Editing a minibinder against a DUF2846 domain-containing protein

The target is a DUF2846 domain-containing protein from Colwelliaceae.

Target sequence: MKNTLLRKCLTGLSLIGLVVATSANAGNKVDGDEQVNAKGECGVITLYNKPPATKDIHFASINSIDGVTTSMESGSFTLTPGKHIIRVIEHVRENSITRRRGEAKNYHIIEFQVEANKKYALGAKYNRKNRNKFKTGEYWTPVVWKTTDVECKL

Starting binder: SAELDEAIRILAGVLRRLSPEDRREFKRSFREEEGDDTPAQAFKDALMRILAENGLGEEFEHETRRIVRILKRRAGSFAAVEAVIDEAIRLAEQ

Here is the predicted structure of the unmutated complex.
Amino acid sequence: MKNTLLRKCLTGLSLIGLVVATSANAGNKVDGDEQVNAKGECGVITLYNKPPATKDIHFASINSIDGVTTSMESGSFTLTPGKHIIRVIEHVRENSITRRRGEAKNYHIIEFQVEANKKYALGAKYNRKNRNKFKTGEYWTPVVWKTTDVECKL
Amino acid sequence: SAELDEAIRILAGVLRRLSPEDRREFKRSFREEEGDDTPAQAFKDALMRILAENGLGEEFEHETRRIVRILKRRAGSFAAVEAVIDEAIRLAEQ
């Protein structure tokens, strides 16, 4: 799947204009921290849980969803079912990572599939064999490390 | 301000669930922030880490969000946020 920042994974964007009632009310037009569809279905991405250190998974954050900057105070995100483009920032705390003081944390832009009534705990998996591949961002990968069933209604 | 007083009271309630050692670690973590974080972001990162380490991250997600929102509006310096932390620790330890 393409992850370049100028491409959207929203299927049928050209057709959405022809079925405005569906896309306008179906939720894929929703911007911001909370996105809903016309049926009121949703799933949740959470950043509040401690990732399992024994699996080299560290905290992550999200600073945009579907091209819209998230609120800084948010640590969980309620999203319509389907594909979303998220910008994930690593908060890896590893002494073996060489990072200049003041250097900005790395990010990945990924396509994330949300299912209704699922809550996803997101983290940053540290790839030890790639610890020196700082410029390419290959030293870490966004991962879901826990998925639970939740009631999500809008 | 009234909002900063509210943030202090909420934070004190949260900090009462932590040991004194963890309260000191929270403050140390805030003071040692890396990158170009704002004071509110540094606060959020420090609080989320210590709460999650104690299994309390989800329990206090609403309080964390409320405090961070207040600090974003009312505490524009690291010193102002540190003063909020210090007062909340003092209240938590009464």

Every structure and every effect on binding described here comes from computation, not experiment.

The first mutant carries E32Y, in binder helix 2, where Glu32 makes no lasting contact with the target. The predicted verdict for binding is improvement. Tyr32 lies against target Arg93, and hydrogen bonds appear from the binder's Ser29 backbone to Arg93 and from its Asp45 to target His91. An aromatic ring suits arginine's flat, charged end, which may explain the gain. This mutant becomes the current lead.

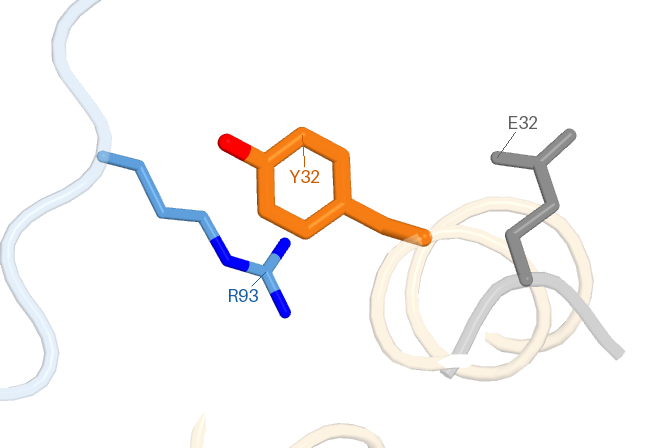
E32Y beside target Arg93, with the old side chain gray, the new one orange and target residues blue. Only one of the repeated predictions is pictured each time, with dashes for its possible hydrogen bonds; only those that persist from model to model count as bonds in the text.

Next come two loop edits, T38P and E58A. Binder Thr38 grazes target Met72, and Glu58 forms a salt bridge with target Lys119. The pair is predicted to render the binder far less potent than the current lead, and is dropped. No reliable bound arrangement emerges. Proline may constrain its loop, and alanine gives up the charge and most of the side chain, but their effects cannot be separated.

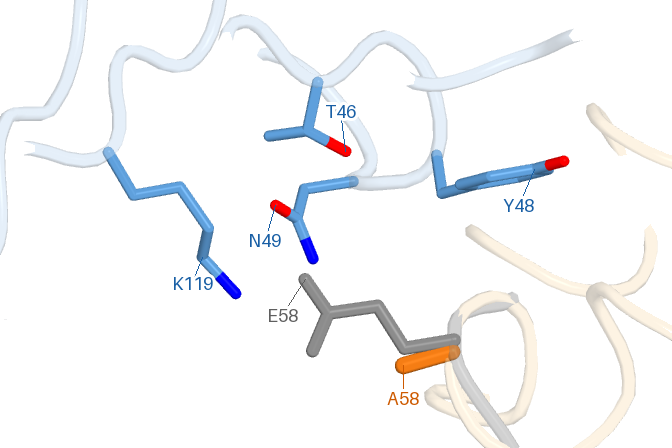
E58A overlaid on the lead's pose, with target Thr46, Tyr48, Asn49 and Lys119.

R49K and E53D both fall in helix 3. Binder Arg49 rests on target Phe59 and Arg93, despite the latter's like charge, and hydrogen-bonds to the target's His91 backbone. Binder Glu53 leans on target Lys50. With the current lead as the baseline, the edits sharply lower predicted affinity, and neither is kept. The model cannot place this mutant confidently. Both charges are preserved, so reach or hydrogen-bond geometry may be what matters.

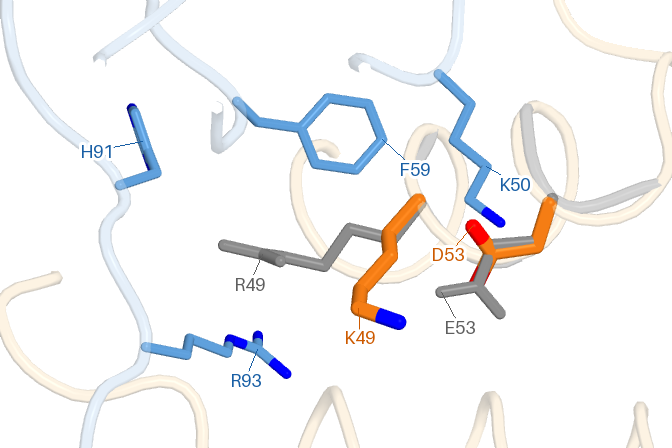
R49K and E53D overlaid on the lead's pose, with target Lys50, Phe59, His91 and Arg93.

The next mutant combines D37S, E61Y and R65M. Binder loop residue Asp37 pairs with target Lys105, while in helix 4 Glu61 touches target Tyr48 and Arg65 touches target Glu73. The computed result is a large loss relative to the current lead, which stays. The bound position is uncertain. Removing charges that complement Lys105 and Glu73 could be costly, as could the new ring.

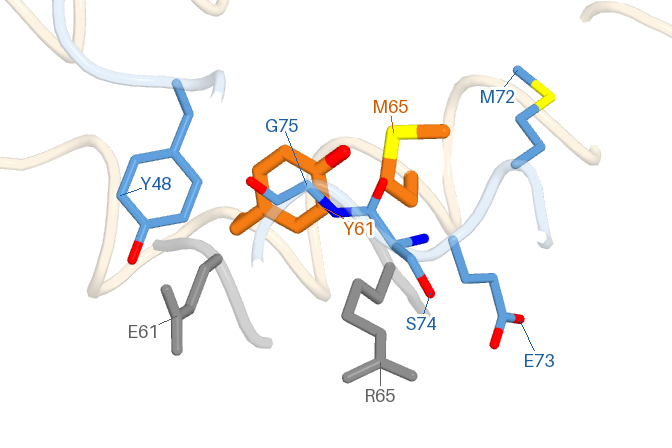
E61Y and R65M with target Tyr48, Met72, Glu73, Ser74 and Gly75.

E53D returns, now with E61K, altering the binder side chains that meet target Lys50 and Tyr48, respectively. If these are introduced, the expected verdict is severe impairment, so the lead is unchanged. There is no dependable complex to inspect. The shortened side chain at 53 is common to two losses, though the charge reversal at 61 could also contribute.

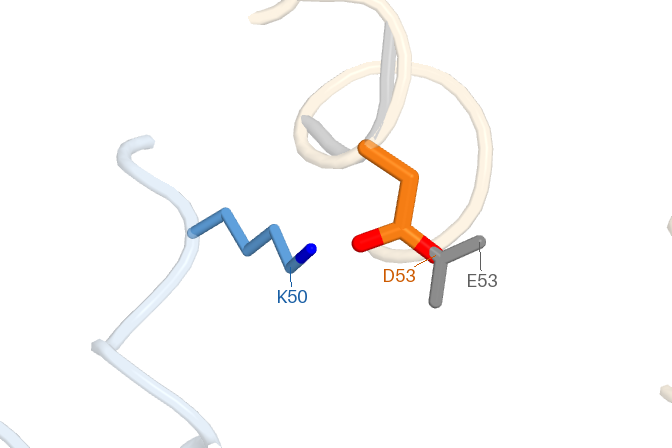
E53D overlaid on the lead's pose, next to target Lys50.

A52Y stands alone. Ala52, in binder helix 3, nestles against target Asn49, Lys50 and Phe59. The edit is predicted to make the binder much less potent than the current lead, and is discarded. No convincing docking is found. Alanine already sits close to the target, so a tyrosine ring probably has too little room.

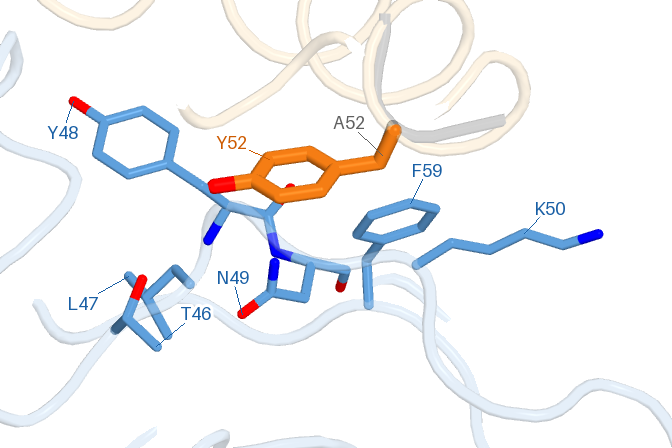
A52Y overlaid on the lead's pose, with target Thr46, Leu47, Tyr48, Asn49, Lys50 and Phe59.

A40L and A52L enlarge two helix 3 alanines, the first touching target Met72 and the second target Asn49, Lys50 and Phe59. Against the current lead, they greatly lower modelled affinity and are set aside. Placement on the target is again unreliable. Crowding at 52 would agree with the tyrosine result, but Leu40 may be responsible too.

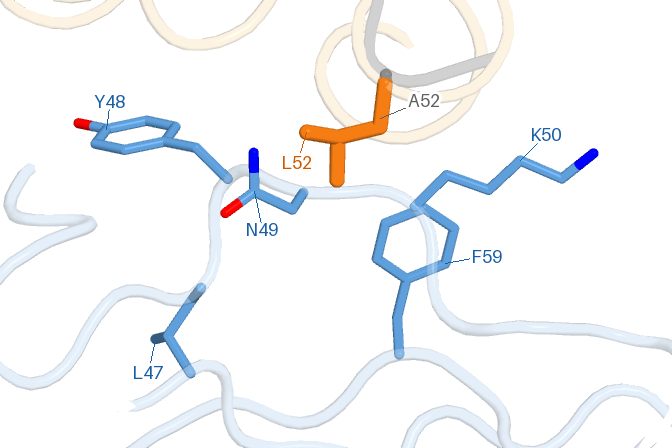
A52L overlaid on the lead's pose, with target Leu47, Tyr48, Asn49, Lys50 and Phe59.

A52L is then combined with E61Y and V68I. Binder Ala52 has the same neighbors as before, Glu61 meets target Tyr48, and Val68, in helix 4, meets target Glu73. Predicted binding shows a heavy loss relative to the current lead, and nothing carries forward. The complex is poorly defined. All three edits add bulk, and Leu52 and Tyr61 have each appeared in an earlier loss, but neither has been tested alone.

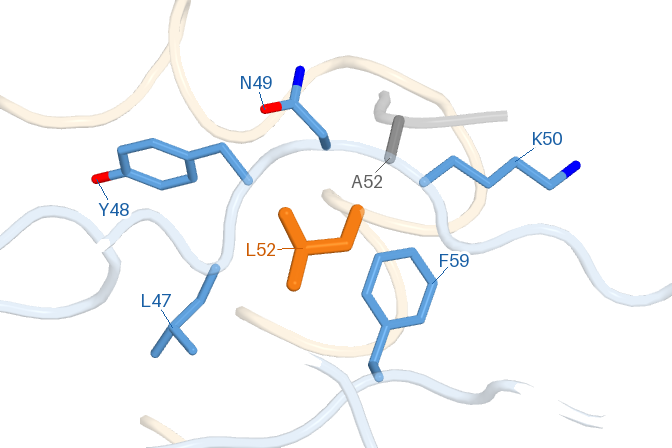
A52L among target Leu47, Tyr48, Asn49, Lys50 and Phe59.

D45Y and A52V follow, both in helix 3. Binder Asp45 hydrogen-bonds to target His91, and Ala52 still sits against target Asn49, Lys50 and Phe59. With both introduced, the computed verdict is improvement, making this the current lead. The binder shifts: Tyr45 lies on target Ser61 and His91, Val52 on target Tyr48 and Phe59, and binder Met48 also reaches Phe59. Binder Ser29 and Arg49 lose their hydrogen bonds to the target, and Val68 leaves target Glu73. Broader packing seems to outweigh these losses, with valine perhaps compact enough to fit where larger residues do not. Neither edit can be credited separately.

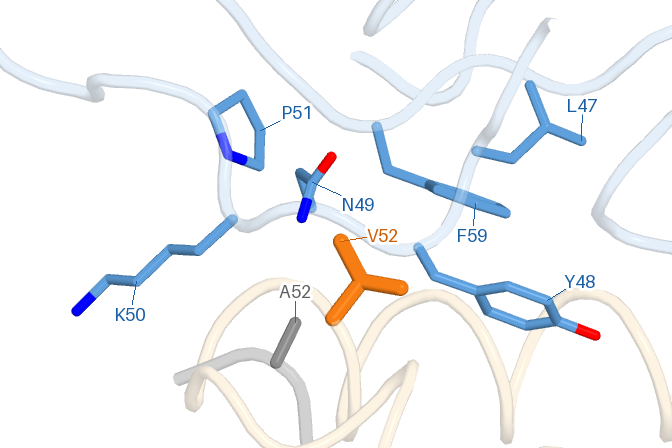
A52V among target Leu47, Tyr48, Asn49, Lys50, Pro51 and Phe59.

The next mutant carries Q41L and T64F. Gln41, in binder helix 3, contacts target Met72, while Thr64, in helix 4, has no consistent partner. The edits are expected to render the binder more potent than the current lead, and both are adopted. Leu41 keeps the Met72 contact, and Phe64 just brushes target Tyr48 and Glu73. Binder Met48 gains target Gly75, and binder Glu53 now lies against target Phe59 and hydrogen-bonds to its backbone. Leucine is a natural match for greasy methionine, though the gain could come from either edit.

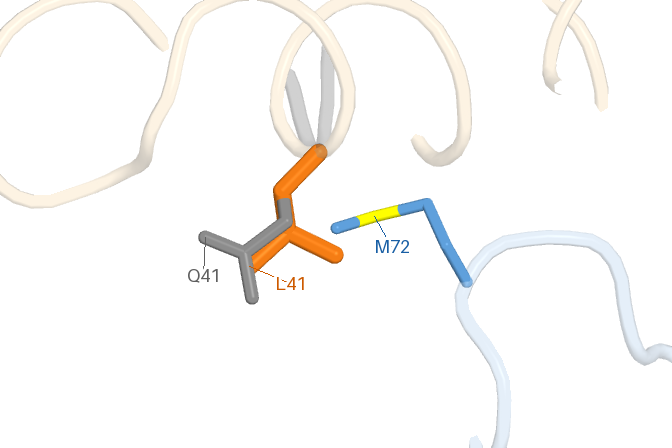
Q41L beside target Met72.

T38S, E58V and E61K arrive together. Binder Thr38 skims target Met72. Glu58 touches target Tyr48, hydrogen-bonds to target Asn49 and pairs with target Lys119, and Glu61 also rests on Tyr48. With the current lead as the baseline, the trio raises predicted affinity and becomes the new lead. Ser38 remains marginal, Val58 packs against Tyr48 and Asn49, and Lys61 stays on Tyr48. Binder Phe64 settles onto target Glu73, and Arg65 gains contact with target Asp33, including a hydrogen bond to its backbone. The Lys119 salt bridge thus appears dispensable, perhaps because valine supplies packing instead. Lys61 is tolerated here, which casts more suspicion on its earlier partner, E53D.

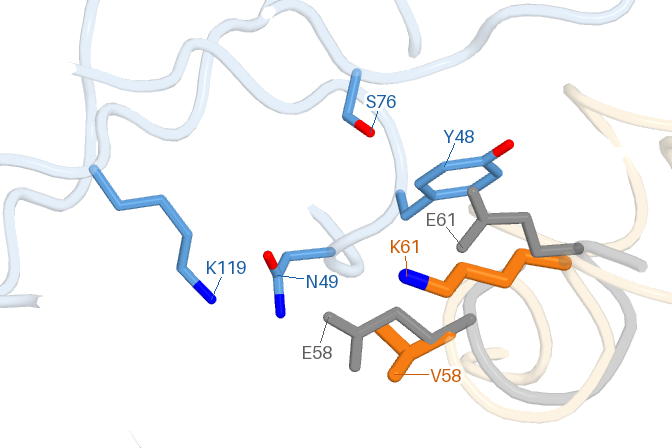
E58V and E61K with target Tyr48, Asn49, Ser76 and Lys119.

E53D is now paired with G57F. Binder Glu53 holds target Phe59 through packing and a hydrogen bond to its backbone, and Gly57, in a loop, only grazes target Tyr48. The modelled result is a large loss relative to the current lead, so both are dropped. No trustworthy complex is obtained. Aspartate may be too short to reach Phe59, or the loop may need glycine's flexibility.

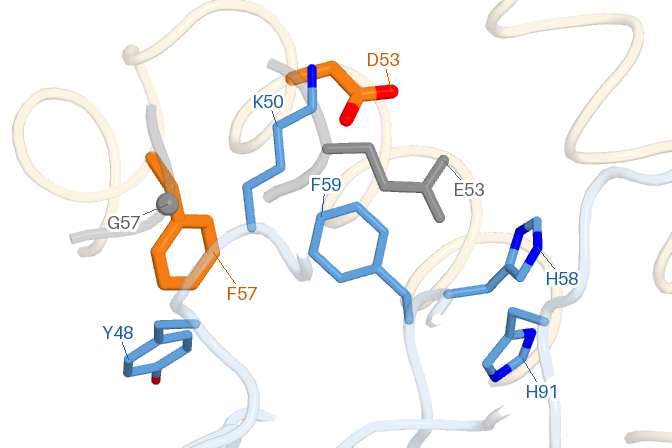
E53D and G57F with target Tyr48, Lys50, His58, Phe59 and His91.

M48H and R65Y alter two well-connected binder residues. Met48, in helix 3, sits among target Leu47, Tyr48, Phe59 and Gly75. Arg65 touches target Asp33 and Glu73, hydrogen-bonds to both backbones and forms a salt bridge with Asp33. If the edits are introduced, the predicted verdict is major impairment, and the lead stands. The mutant finds no assured position. Polar, rigid histidine probably suits the hydrophobic patch poorly, and tyrosine cannot replace arginine's charge. Either might suffice.

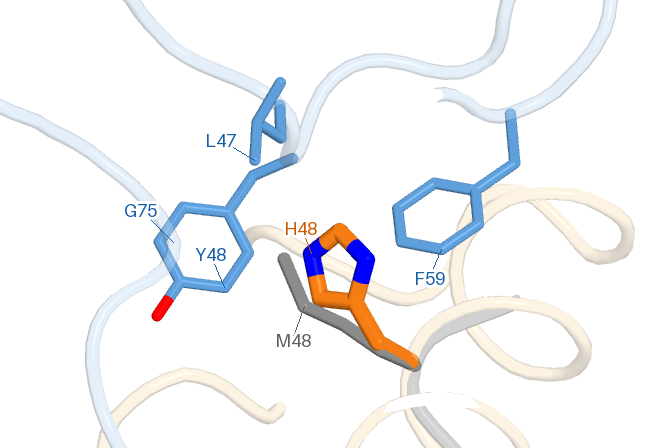
M48H overlaid on the lead's pose, with target Leu47, Tyr48, Phe59 and Gly75.

The next edits are Y45I and V52S. Binder Tyr45 covers target Ser61, His91 and Lys105, and Val52 meets target Tyr48 and Phe59. The pair is predicted to leave the binder far less potent than the current lead, and is not retained. Ile45 touches Phe59 and His91, while Ser52 keeps Phe59 and hydrogen-bonds to the target's Asn49 backbone. Binder Phe64 gains target Tyr48, but Glu53 loses its hydrogen bond, and binder Glu33 and Glu34 lose their salt bridges to target Lys105 and Arg101, respectively. The new contacts apparently cannot make up for the lost ones.

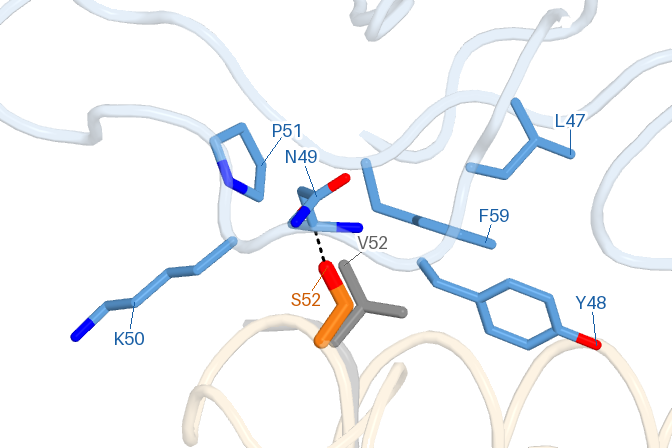
V52S among target Leu47, Tyr48, Asn49, Lys50, Pro51 and Phe59.

Y45T comes with V68E. Binder Tyr45 again starts on target Ser61, His91 and Lys105, and Val68 lies against target Met72 and Glu73. Compared with the current lead, the edits steeply lower computed affinity, and both are dropped. The model offers no firm placement. Threonine likely covers less surface than the ring, and Glu68 would bring a negative charge beside target Glu73.

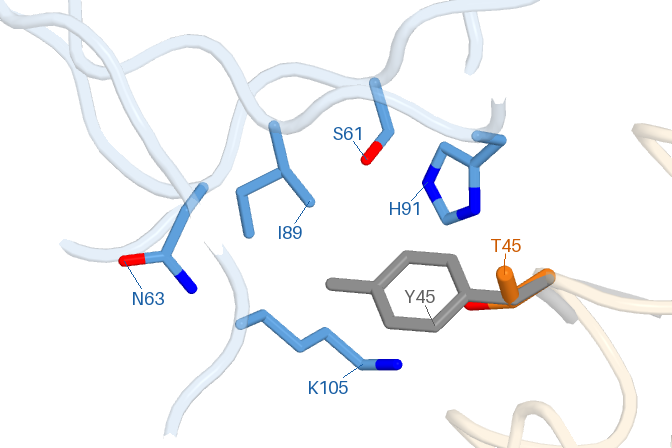
Y45T overlaid on the lead's pose, with target Ser61, Asn63, Ile89, His91 and Lys105.

The best design overall carries E32Y, T38S, Q41L, D45Y, A52V, E58V, E61K and T64F. It has a confidently modelled interface and is predicted to bind far better than the starting binder.

Final binder: SAELDEAIRILAGVLRRLSPEDRREFKRSFRYEEGDDSPALAFKYALMRILVENGLGVEFKHEFRRIVRILKRRAGSFAAVEAVIDEAIRLAEQ

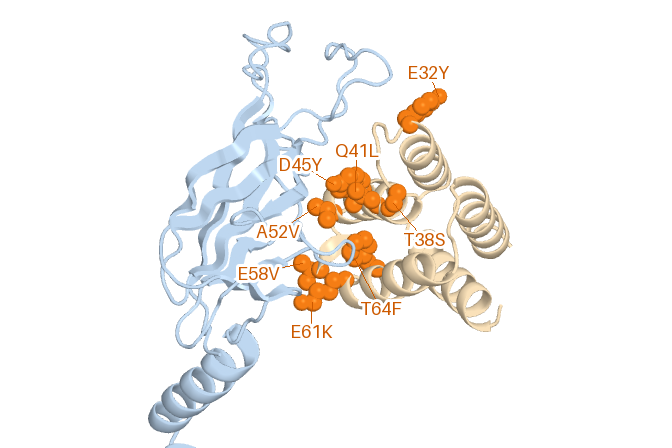
The final complex, with the target pale blue, the binder pale orange and side chains that differ from the start as orange spheres.

The predictions favor a binder whose helix 3 lays nonpolar side chains along the target: Leu41 on target Met72, flexible Met48 on target Leu47, Tyr48 and Phe59, and compact Val52 on Tyr48 and Phe59. They also favor an aromatic ring at binder 45 over target Ser61 and His91, with Val58 and Lys61 beside target Tyr48, and Phe64 and Val68 against target Glu73. Tyr32 helps early on, although it is not among the final contacts.

Long polar side chains complete the modelled interface. Binder Lys44 bonds to the target backbone at Met72 and Ser74, Glu53 does so at Phe59, and Arg49 rests on Phe59. Binder Glu33 and Glu34 face target Arg93, Lys105 and Arg101, while binder Arg65 and Lys72 pair with target Asp33 and Glu73.

The clearest thing to avoid is a residue as bulky as tyrosine at binder 52. On weaker evidence, since these edits never come alone, the predictions also disfavor leucine or serine there, aspartate at 53, isoleucine or threonine at 45, histidine at 48, tyrosine at 61, removing the positive charge at 65 and adding a negative one at 68.